Designing a nanobody against the carrier domain of chalcone synthase cfoA from Aspergillus candidus

Target sequence: NRHDTLLGLVRDEIAAVLGYQGQDMLPDQRLDDLGFDSFTSVMLTNRLRVLTGLSYLPVTLALDYDTTTALVEYLLPRI

Starting nanobody, numbered sequentially along the chain: QVQLQESGGGLVQAGGSLRLSCATSTHIPSDYVMAWFRQAPGKEREFVAVLVEKYDFIDYANSVKNRFTISRDNAKNTVYLQMNSLKPEDTAVYYCAAASLYAEYPGIEGIDNWGQGTQVTVSS

A model of the two together, with the target as the first chain:
């Protein structure tokens, strides 16, 4: 259940970065297909640092882990 | 609140070079995201380059990689875009943008800190 909670929170952060429409986002959709570029990916990584309290997250996190599911799988064992 | 002003655009032949400047009204903290975007007529604004000094992070759109270089001169409060090997498809109005990493709405809809733009025209 922590997985599902984090999935929802990460999805909300993704929607906030894009400025819309997180309701229909599927967890396996690629971020670049949703309209992410390197600018928005950096912004998402910073939001995830704030969300999780993990200050060490690499600035490239959302470039390297480019779906909601991948981000959750990365973050979950570290929280 | 920070004002941005782009300059350095112009007409250049394909294969040529230009350096764009983005002067900022105040010193920009190292944890701001500085970026360049461009917009060709009838197209949406697209990402070109990003720099975050705090993380020593620089990245580019694939279409400009290895041809464009973003840099920052803190003494001059200026961000640059060096554009080499220019192609006609690089023709666009170029915009500088700044956003705090902590901005609540950092997406394109939430970026309020754009410059006026500078026209780059690359002739064949």
């Amino acid at each position: 259940n922590r997985h599902d909670t984090l999935l929802g929170l990460v999805r909300d952060e993704i929607a906030a970065v894009l400025g819309y429409q997180g309701q229909d986002m599927l967890p396996d959709q690629r971020l670049d297909d949703l309209g992410f570029d390197s600018f928005t990916s950096v912004m998402l990584t910073n939001r995830l640092r704030v969300l999780t309290g993990l200050s060490y997250l690499p600035v490239t996190l959302a470039l390297d882990y480019d779906t909601t599911t991948a981000l959750v799988e990365y973050l979950l064992p570290r929280i | 609140q920070v004002q941005l002003q782009e300059s350095g655009g112009g007409l250049v032949q394909a294969g040529g070079s230009l350096r764009l400047s983005c002067a900022t009204s105040t010193h920009i903290p190292s944890d701001y995201v500085m970026a360049w975007f461009r917009q060709a007529p009838g197209k949406e604004r697209e990402f070109v380059a990003v720099l975050v000094e705090k993380y020593d992070f620089i990245d580019y759109a694939n279409s400009v990689k290895n041809r464009f270089t973003i840099s920052r001169d803190n003494a001059k409060n200026t961000v640059y875009l060096q554009m080499n090997s220019l192609k006609p498809e690089d023709t666009a109005v170029y915009y500088c943008a700044a956003a705090s990493l902590y901005a609540e709405y950092p997406g394109i809809e939430g970026i309020d800190n754009w410059g006026q733009g500078t026209q780059v025209t690359v002739s064949s």

All structures and binding outcomes here are computed predictions, not measurements.

1. Relative to the starting design, Asp59Gln with Tyr102His makes the nanobody a far poorer predicted binder. The binder's Asp59, in CDR2, normally hydrogen-bonds to target Ser38, while Tyr102, in CDR3, rests against target Asn46. The variant has no reliable modelled pose. Losing a short, charged acceptor or a broad aromatic surface could each do harm, and the pair cannot be separated.

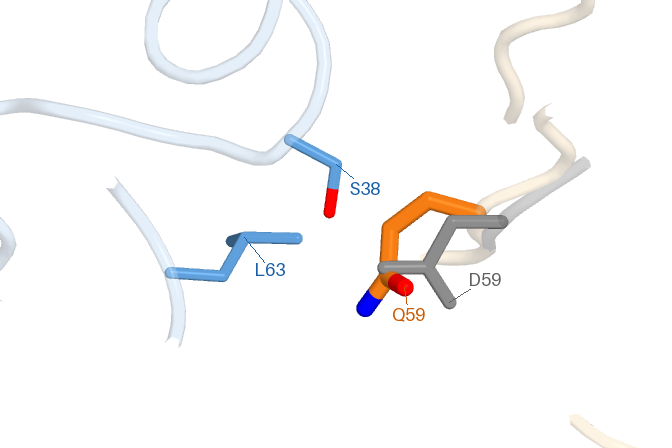
Asp59Gln near target Ser38 and Leu63, with the variant laid onto the earlier pose; in close-ups, old side chains are gray, new ones orange and target residues blue. Only one of the repeated predictions is pictured each time, with dashes for its possible hydrogen bonds; the description keeps to bonds found in a majority of the models.

2. Ser100Trp with Glu104Trp: a worse binder, by prediction. In CDR3, Ser100 only grazes target Met43, and Trp100 finds no steady partner. Trp104 lies against target Arg47 but lacks the backbone hydrogen bond Glu104 makes to it. The binder's Val50 also loses target Phe39. Two bulky rings probably disturb the loop more than their added surface repays.

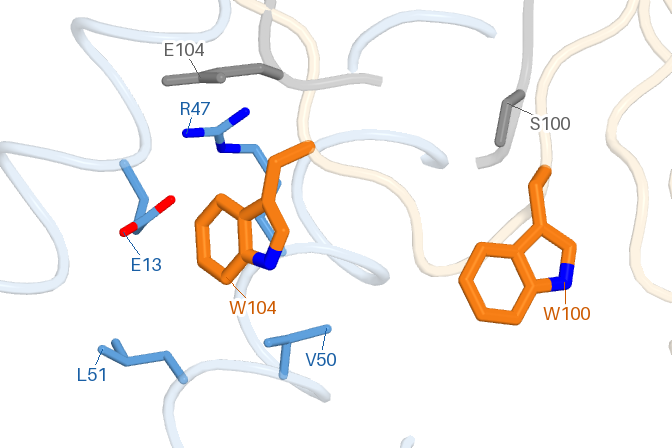
Ser100Trp and Glu104Trp with target Glu13, Arg47, Val50 and Leu51.

3. The changes are Tyr55Trp and Pro106Trp, and the predicted hold on the target is looser. In CDR2, Trp55 keeps the tyrosine's contacts with target Arg49 and Val59, though not its hydrogen bond to Arg49. In CDR3, Trp106 trades the proline's contacts with target Val17 and Met43 for one with Ala16. The binder's Phe57 loses target Thr60. The larger ring may fit poorly at 106, but neither change is isolated.

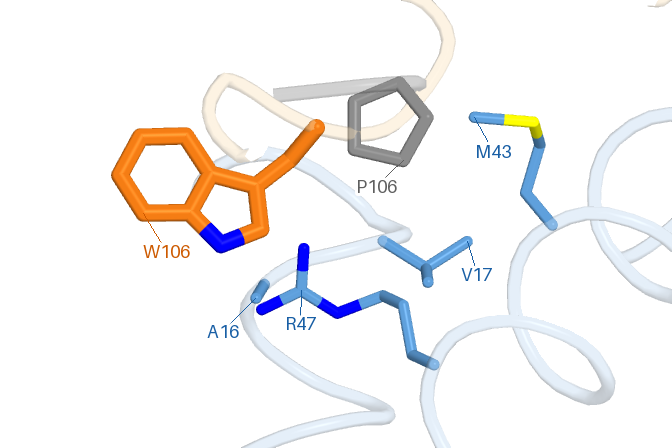
Pro106Trp with target Ala16, Val17, Met43 and Arg47.

4. With Leu101Asn and Tyr102Met, predicted binding is severely compromised. Both original CDR3 residues lean on Asn46 in a target helix, and Leu101 also hydrogen-bonds to it through the backbone. The variant cannot be placed on the target with confidence. Tyr102 has now been replaced in two failing pairs, which hints that its ring matters without proving it.

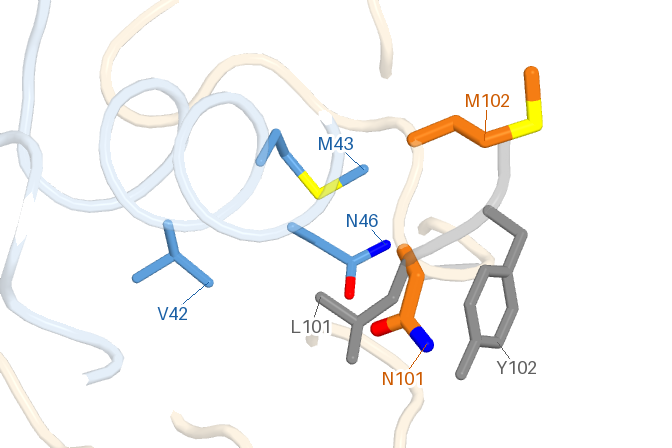
Leu101Asn and Tyr102Met, laid onto the earlier pose, with target Val42, Met43 and Asn46.

5. Relative to the working design, still the starting sequence, Phe57Leu with Ala103Trp gives a much poorer predicted binder. Phe57, in CDR2, covers a largely hydrophobic patch of target Val42, Val59, Thr60 and Leu63, whereas Ala103, in CDR3, just brushes target Met43 and Arg47. No dependable pose emerges. Leucine may be too small for the patch, or tryptophan too large for the loop.

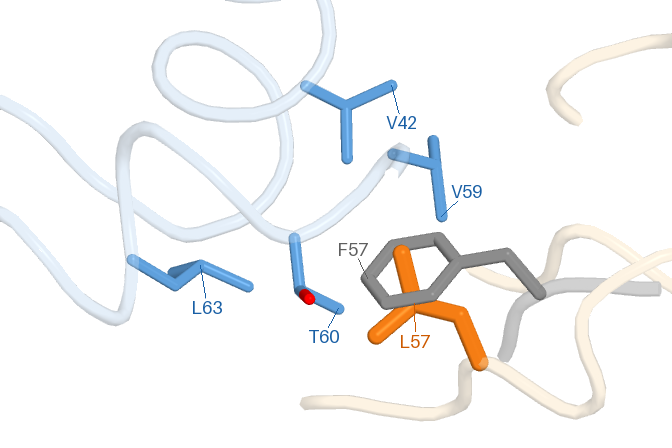
Phe57Leu with target Val42, Val59, Thr60 and Leu63.

6. Val52Pro with Leu101Ile: a far worse predicted binder. Val52, in CDR2, has only marginal contact with target Val42, and Leu101 sits against target Asn46. The model again settles on no trustworthy arrangement. Proline removes a backbone hydrogen-bond donor and isoleucine branches close to the backbone, so either could distort its loop.

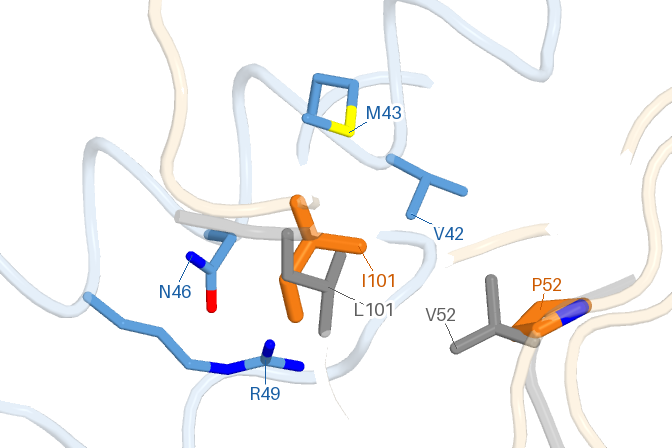
Val52Pro and Leu101Ile, laid onto the earlier pose, with target Val42, Met43, Asn46 and Arg49.

7. The changes are Tyr55Phe and Pro106Gly, and the predicted hold is tighter. Phe55 keeps target Val59 but gives up Arg49, hydrogen bond included. Gly106 only skims target Ala16, Val17, Met43 and Arg47, while the binder's Glu109 gains a contact with target Gly19. The thinner contacts at the changed positions do not explain the gain, although glycine may let CDR3 settle more comfortably. Both changes enter the working design.

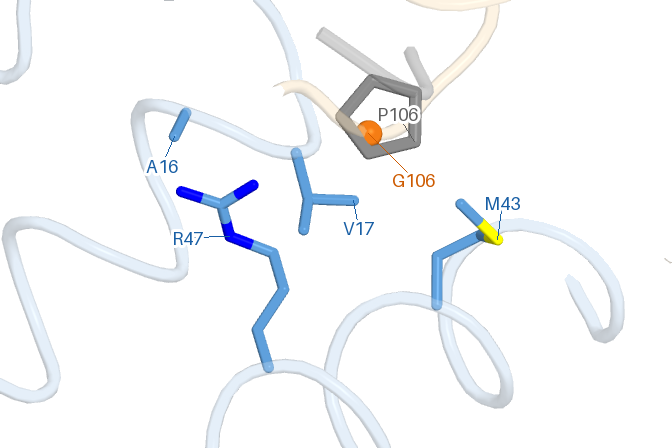
Pro106Gly with target Ala16, Val17, Met43 and Arg47.

8. With Ala103Asp and Gly106Ser, binding is expected to suffer. Asp103 makes only slight contact with target Asn46, and Ser106 has no consistent partner. Three neighbouring CDR3 interactions disappear: the backbone hydrogen bonds from Glu104 to target Arg47 and from Gly107 to target Val17, and the contact of Glu109 with target Gly19. Such scattered losses suggest an altered loop shape, which either change could cause.

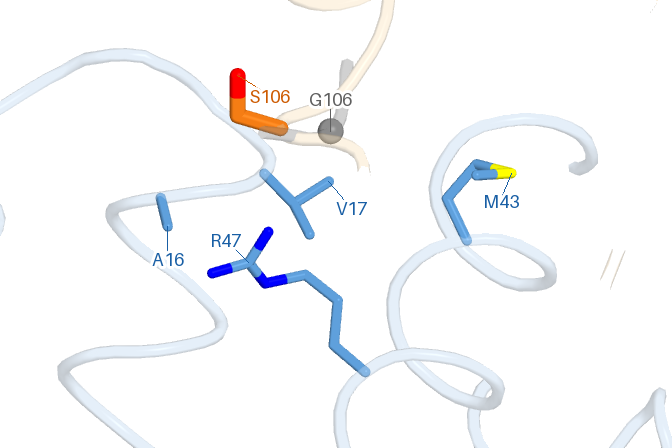
Gly106Ser with target Ala16, Val17, Met43 and Arg47.

9. Relative to the working design, Phe55Trp gives an equivalent predicted binder. The larger ring keeps target Val59 and reaches Arg49 as well, but the binder's Ala35 loses target Phe39 and its Glu109 loses target Gly19. Gains and losses may roughly cancel. Position 55 appears to accept either ring, and the working design keeps phenylalanine.

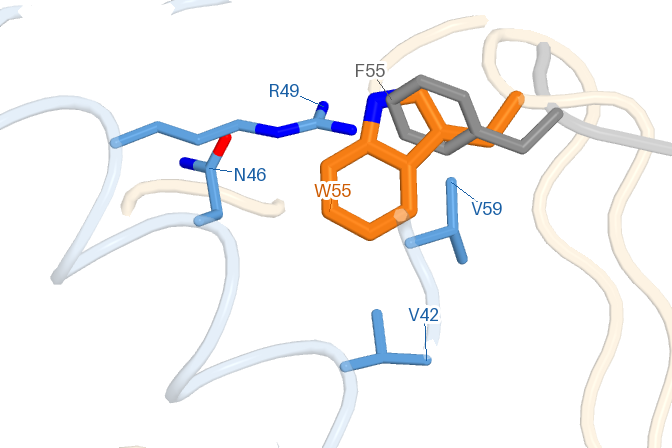
Phe55Trp with target Val42, Asn46, Arg49 and Val59.

10. Phe57Asn with Asp59Thr: a much worse binder in the model. Asn57 hydrogen-bonds to target Asn46 and keeps target Val59, but abandons Val42 and Leu63. Thr59 meets target Val42 and no longer bonds to Ser38. The pose shifts: the binder's Phe55 and Leu101 find new contacts, while its Ala35, Phe47 and Val50 lose target Phe39, Asp37 and Ser38, respectively. A new polar bond seems poor compensation for the aromatic cover and the Ser38 anchor.

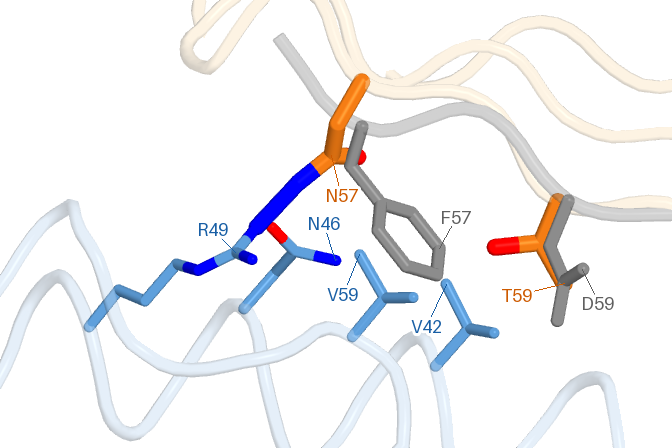
Phe57Asn and Asp59Thr with target Val42, Asn46, Arg49 and Val59, the old binder laid onto the new pose.

11. The changes are Ala35Gly and Asp59Ser, and the modelled hold is looser. Removing the methyl group at 35, in CDR1, leaves little contact with target Phe39. Ser59 still hydrogen-bonds to target Ser38 but fits less closely against it. In CDR3, Glu104 loses its bond to target Arg47 and Glu109 its contact with Gly19. Keeping the Ser38 bond is apparently insufficient when the surrounding fit loosens.

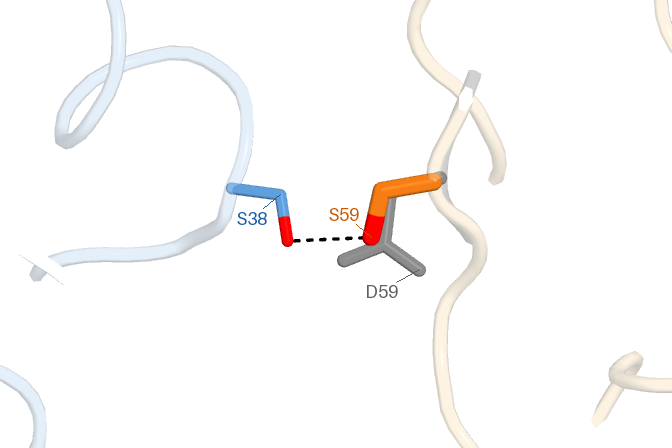
Asp59Ser with target Ser38.

12. With Asp59Ser and Ile111Thr, predicted binding is badly compromised. Asp59 normally holds target Ser38, and Ile111, in CDR3, lies against target Phe39. This variant yields no credible pose, although the previous one keeps a pose with the same Ser59. That casts suspicion on the smaller, polar threonine beside the Phe39 ring, though it is not tested alone.

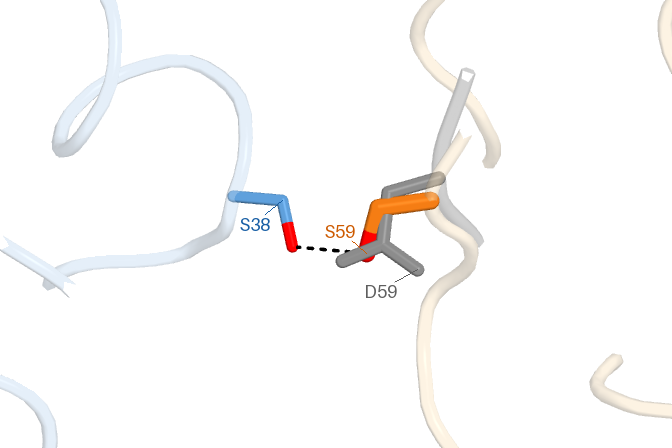
Asp59Ser beside target Ser38.

13. Relative to the working design, Phe55Trp with Leu101Ser makes a better predicted binder. Trp55 spans target Arg49 and Val59. Ser101 retains only a faint contact with target Asn46, without the leucine's backbone hydrogen bond. The binder's Val33 gains target Val42 and Ala99 gains Met43, while Gly107 loses its bond to target Val17 and Glu109 loses Gly19. Since Phe55Trp alone is neutral, the gain probably comes from Ser101 or the combination. A small residue here may let its neighbours approach the helix, as the larger asparagine and isoleucine might not. Both changes are carried forward.

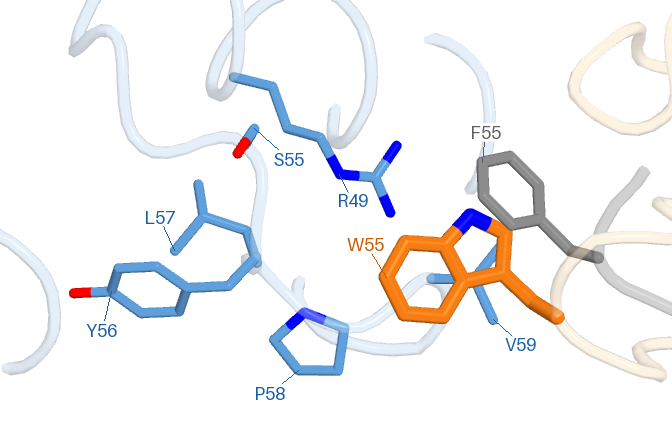
Phe55Trp with target Arg49, Ser55, Tyr56, Leu57, Pro58 and Val59.

14. Glu104Leu with Tyr105Leu: a far worse predicted binder. Leu104 lies against target Met43, and the backbone hydrogen bond to target Arg47 passes to Leu105, which also contacts Arg47 and target Val50. Tyr105 only grazes Met43 and Arg47 by comparison. The binder's Ser101 gains contact with target Asn46, but Ala99 loses Met43. The added contacts do not account for the decline, which may reflect a less favorable CDR3 arrangement or the loss of negative charge near Arg47.

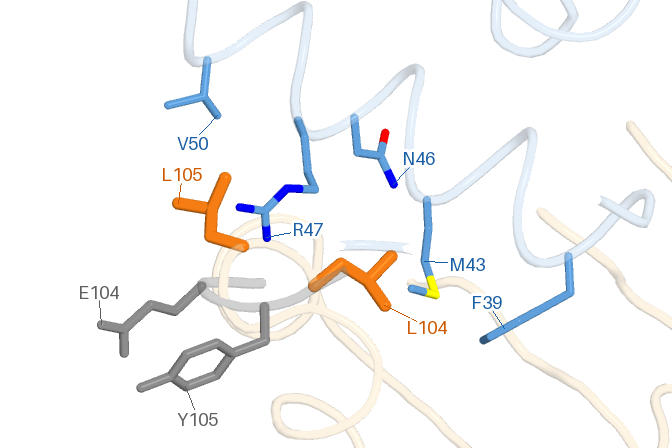
Glu104Leu and Tyr105Leu with target Phe39, Met43, Asn46, Arg47 and Val50, the old binder laid onto the new pose.

15. The change is Ala99Val, and the predicted hold is tighter. In the working design, this CDR3 alanine contacts target Met43, whereas valine reaches both Met43 and Phe39. These two residues lie one helical turn apart, and the extra methyl groups plausibly fill the hydrophobic space beside them. The change stands alone, so it earns the credit, and Val99 joins the working design.

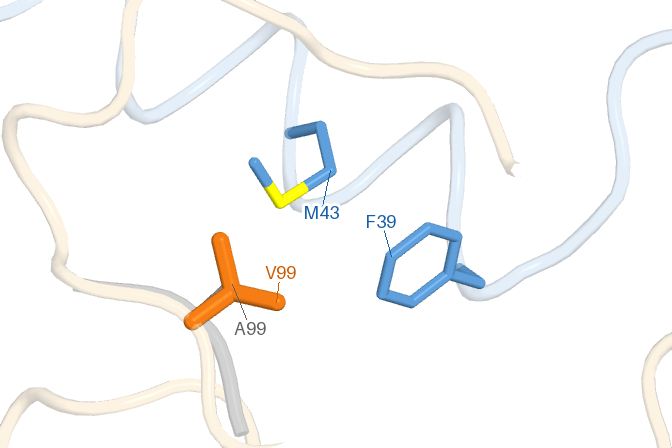
Ala99Val with target Phe39 and Met43.

16. With Val99Pro, binding is expected to be greatly compromised. Proline still meets target Phe39 but misses Met43, and the binder's Val33 loses target Val42. The two side chains are similar in size, so shape is the likelier problem: proline folds back onto the backbone and may constrain the base of CDR3.

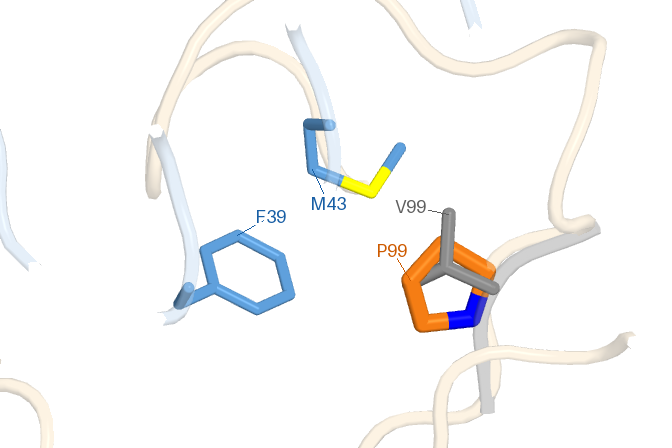
Val99Pro with target Phe39 and Met43.

17. Relative to the working design, Phe57Tyr with Gly107Val makes a far poorer predicted binder. Tyr57 keeps target Val42, Val59 and Thr60 but loses Leu63. Val107 contacts target Phe39 in place of the backbone hydrogen bond that glycine can form with target Val17. The binder's Val50 gains Phe39 and Ser101 gains a backbone bond to target Asn46, without rescuing the variant. The hydroxyl may suit the hydrophobic patch poorly, or valine may disrupt a turn that needs glycine.

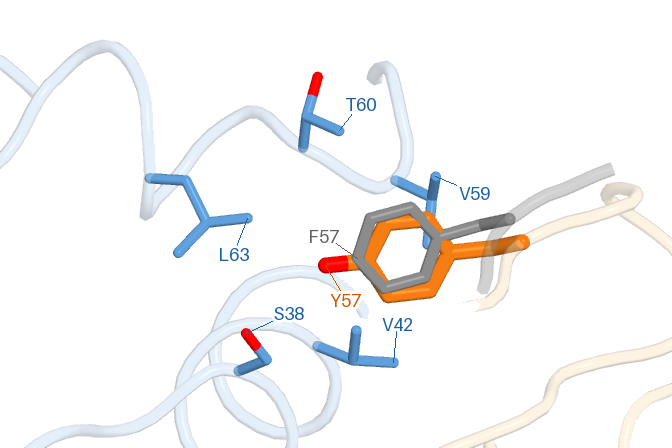
Phe57Tyr with target Ser38, Val42, Val59, Thr60 and Leu63.

The best design is variant 15, which differs from the start by Tyr55Trp, Ala99Val, Leu101Ser and Pro106Gly. It is predicted to bind far better than the starting nanobody, with a confidently modelled interface.

Final sequence: QVQLQESGGGLVQAGGSLRLSCATSTHIPSDYVMAWFRQAPGKEREFVAVLVEKWDFIDYANSVKNRFTISRDNAKNTVYLQMNSLKPEDTAVYYCAAVSSYAEYGGIEGIDNWGQGTQVTVSS

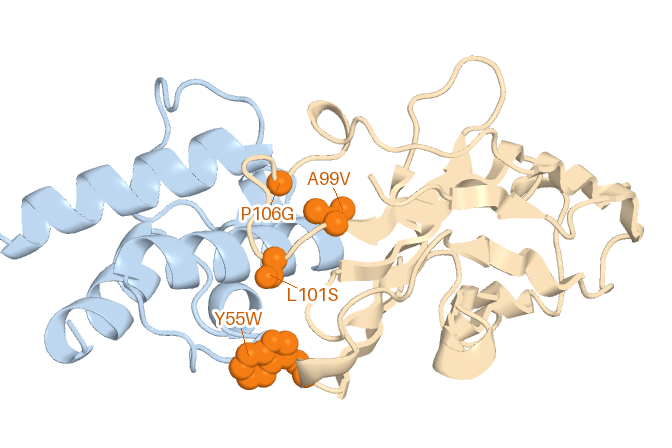
The final complex, with the target pale blue, the binder pale orange and the side chains that differ from the start as orange spheres.

The predictions favor a close hydrophobic fit around target Phe39, Val42 and Met43. The binder's Val33, Ala35, Val99 and Ile111 surround Phe39 together with framework Phe37 and Phe47, and valine is the best residue tried at 99. In CDR2, the models favor phenylalanine at 57 over target Val42, Val59, Thr60 and Leu63, an aromatic ring at 55 over target Val59, and aspartate at 59 bonded to target Ser38. A hydrogen bond from position 55 to target Arg49 appears dispensable.

In CDR3, the predictions favor small residues, serine at 101 and glycine at 106 and 107, with backbone hydrogen bonds from Glu104 to target Arg47 and from Gly107 to target Val17. They disfavor proline at 99 most clearly. They also argue against adding tryptophans to CDR3, trimming the side chains around target Phe39, or replacing the binder's Phe57, Asp59 or Tyr102, although that evidence comes from paired changes.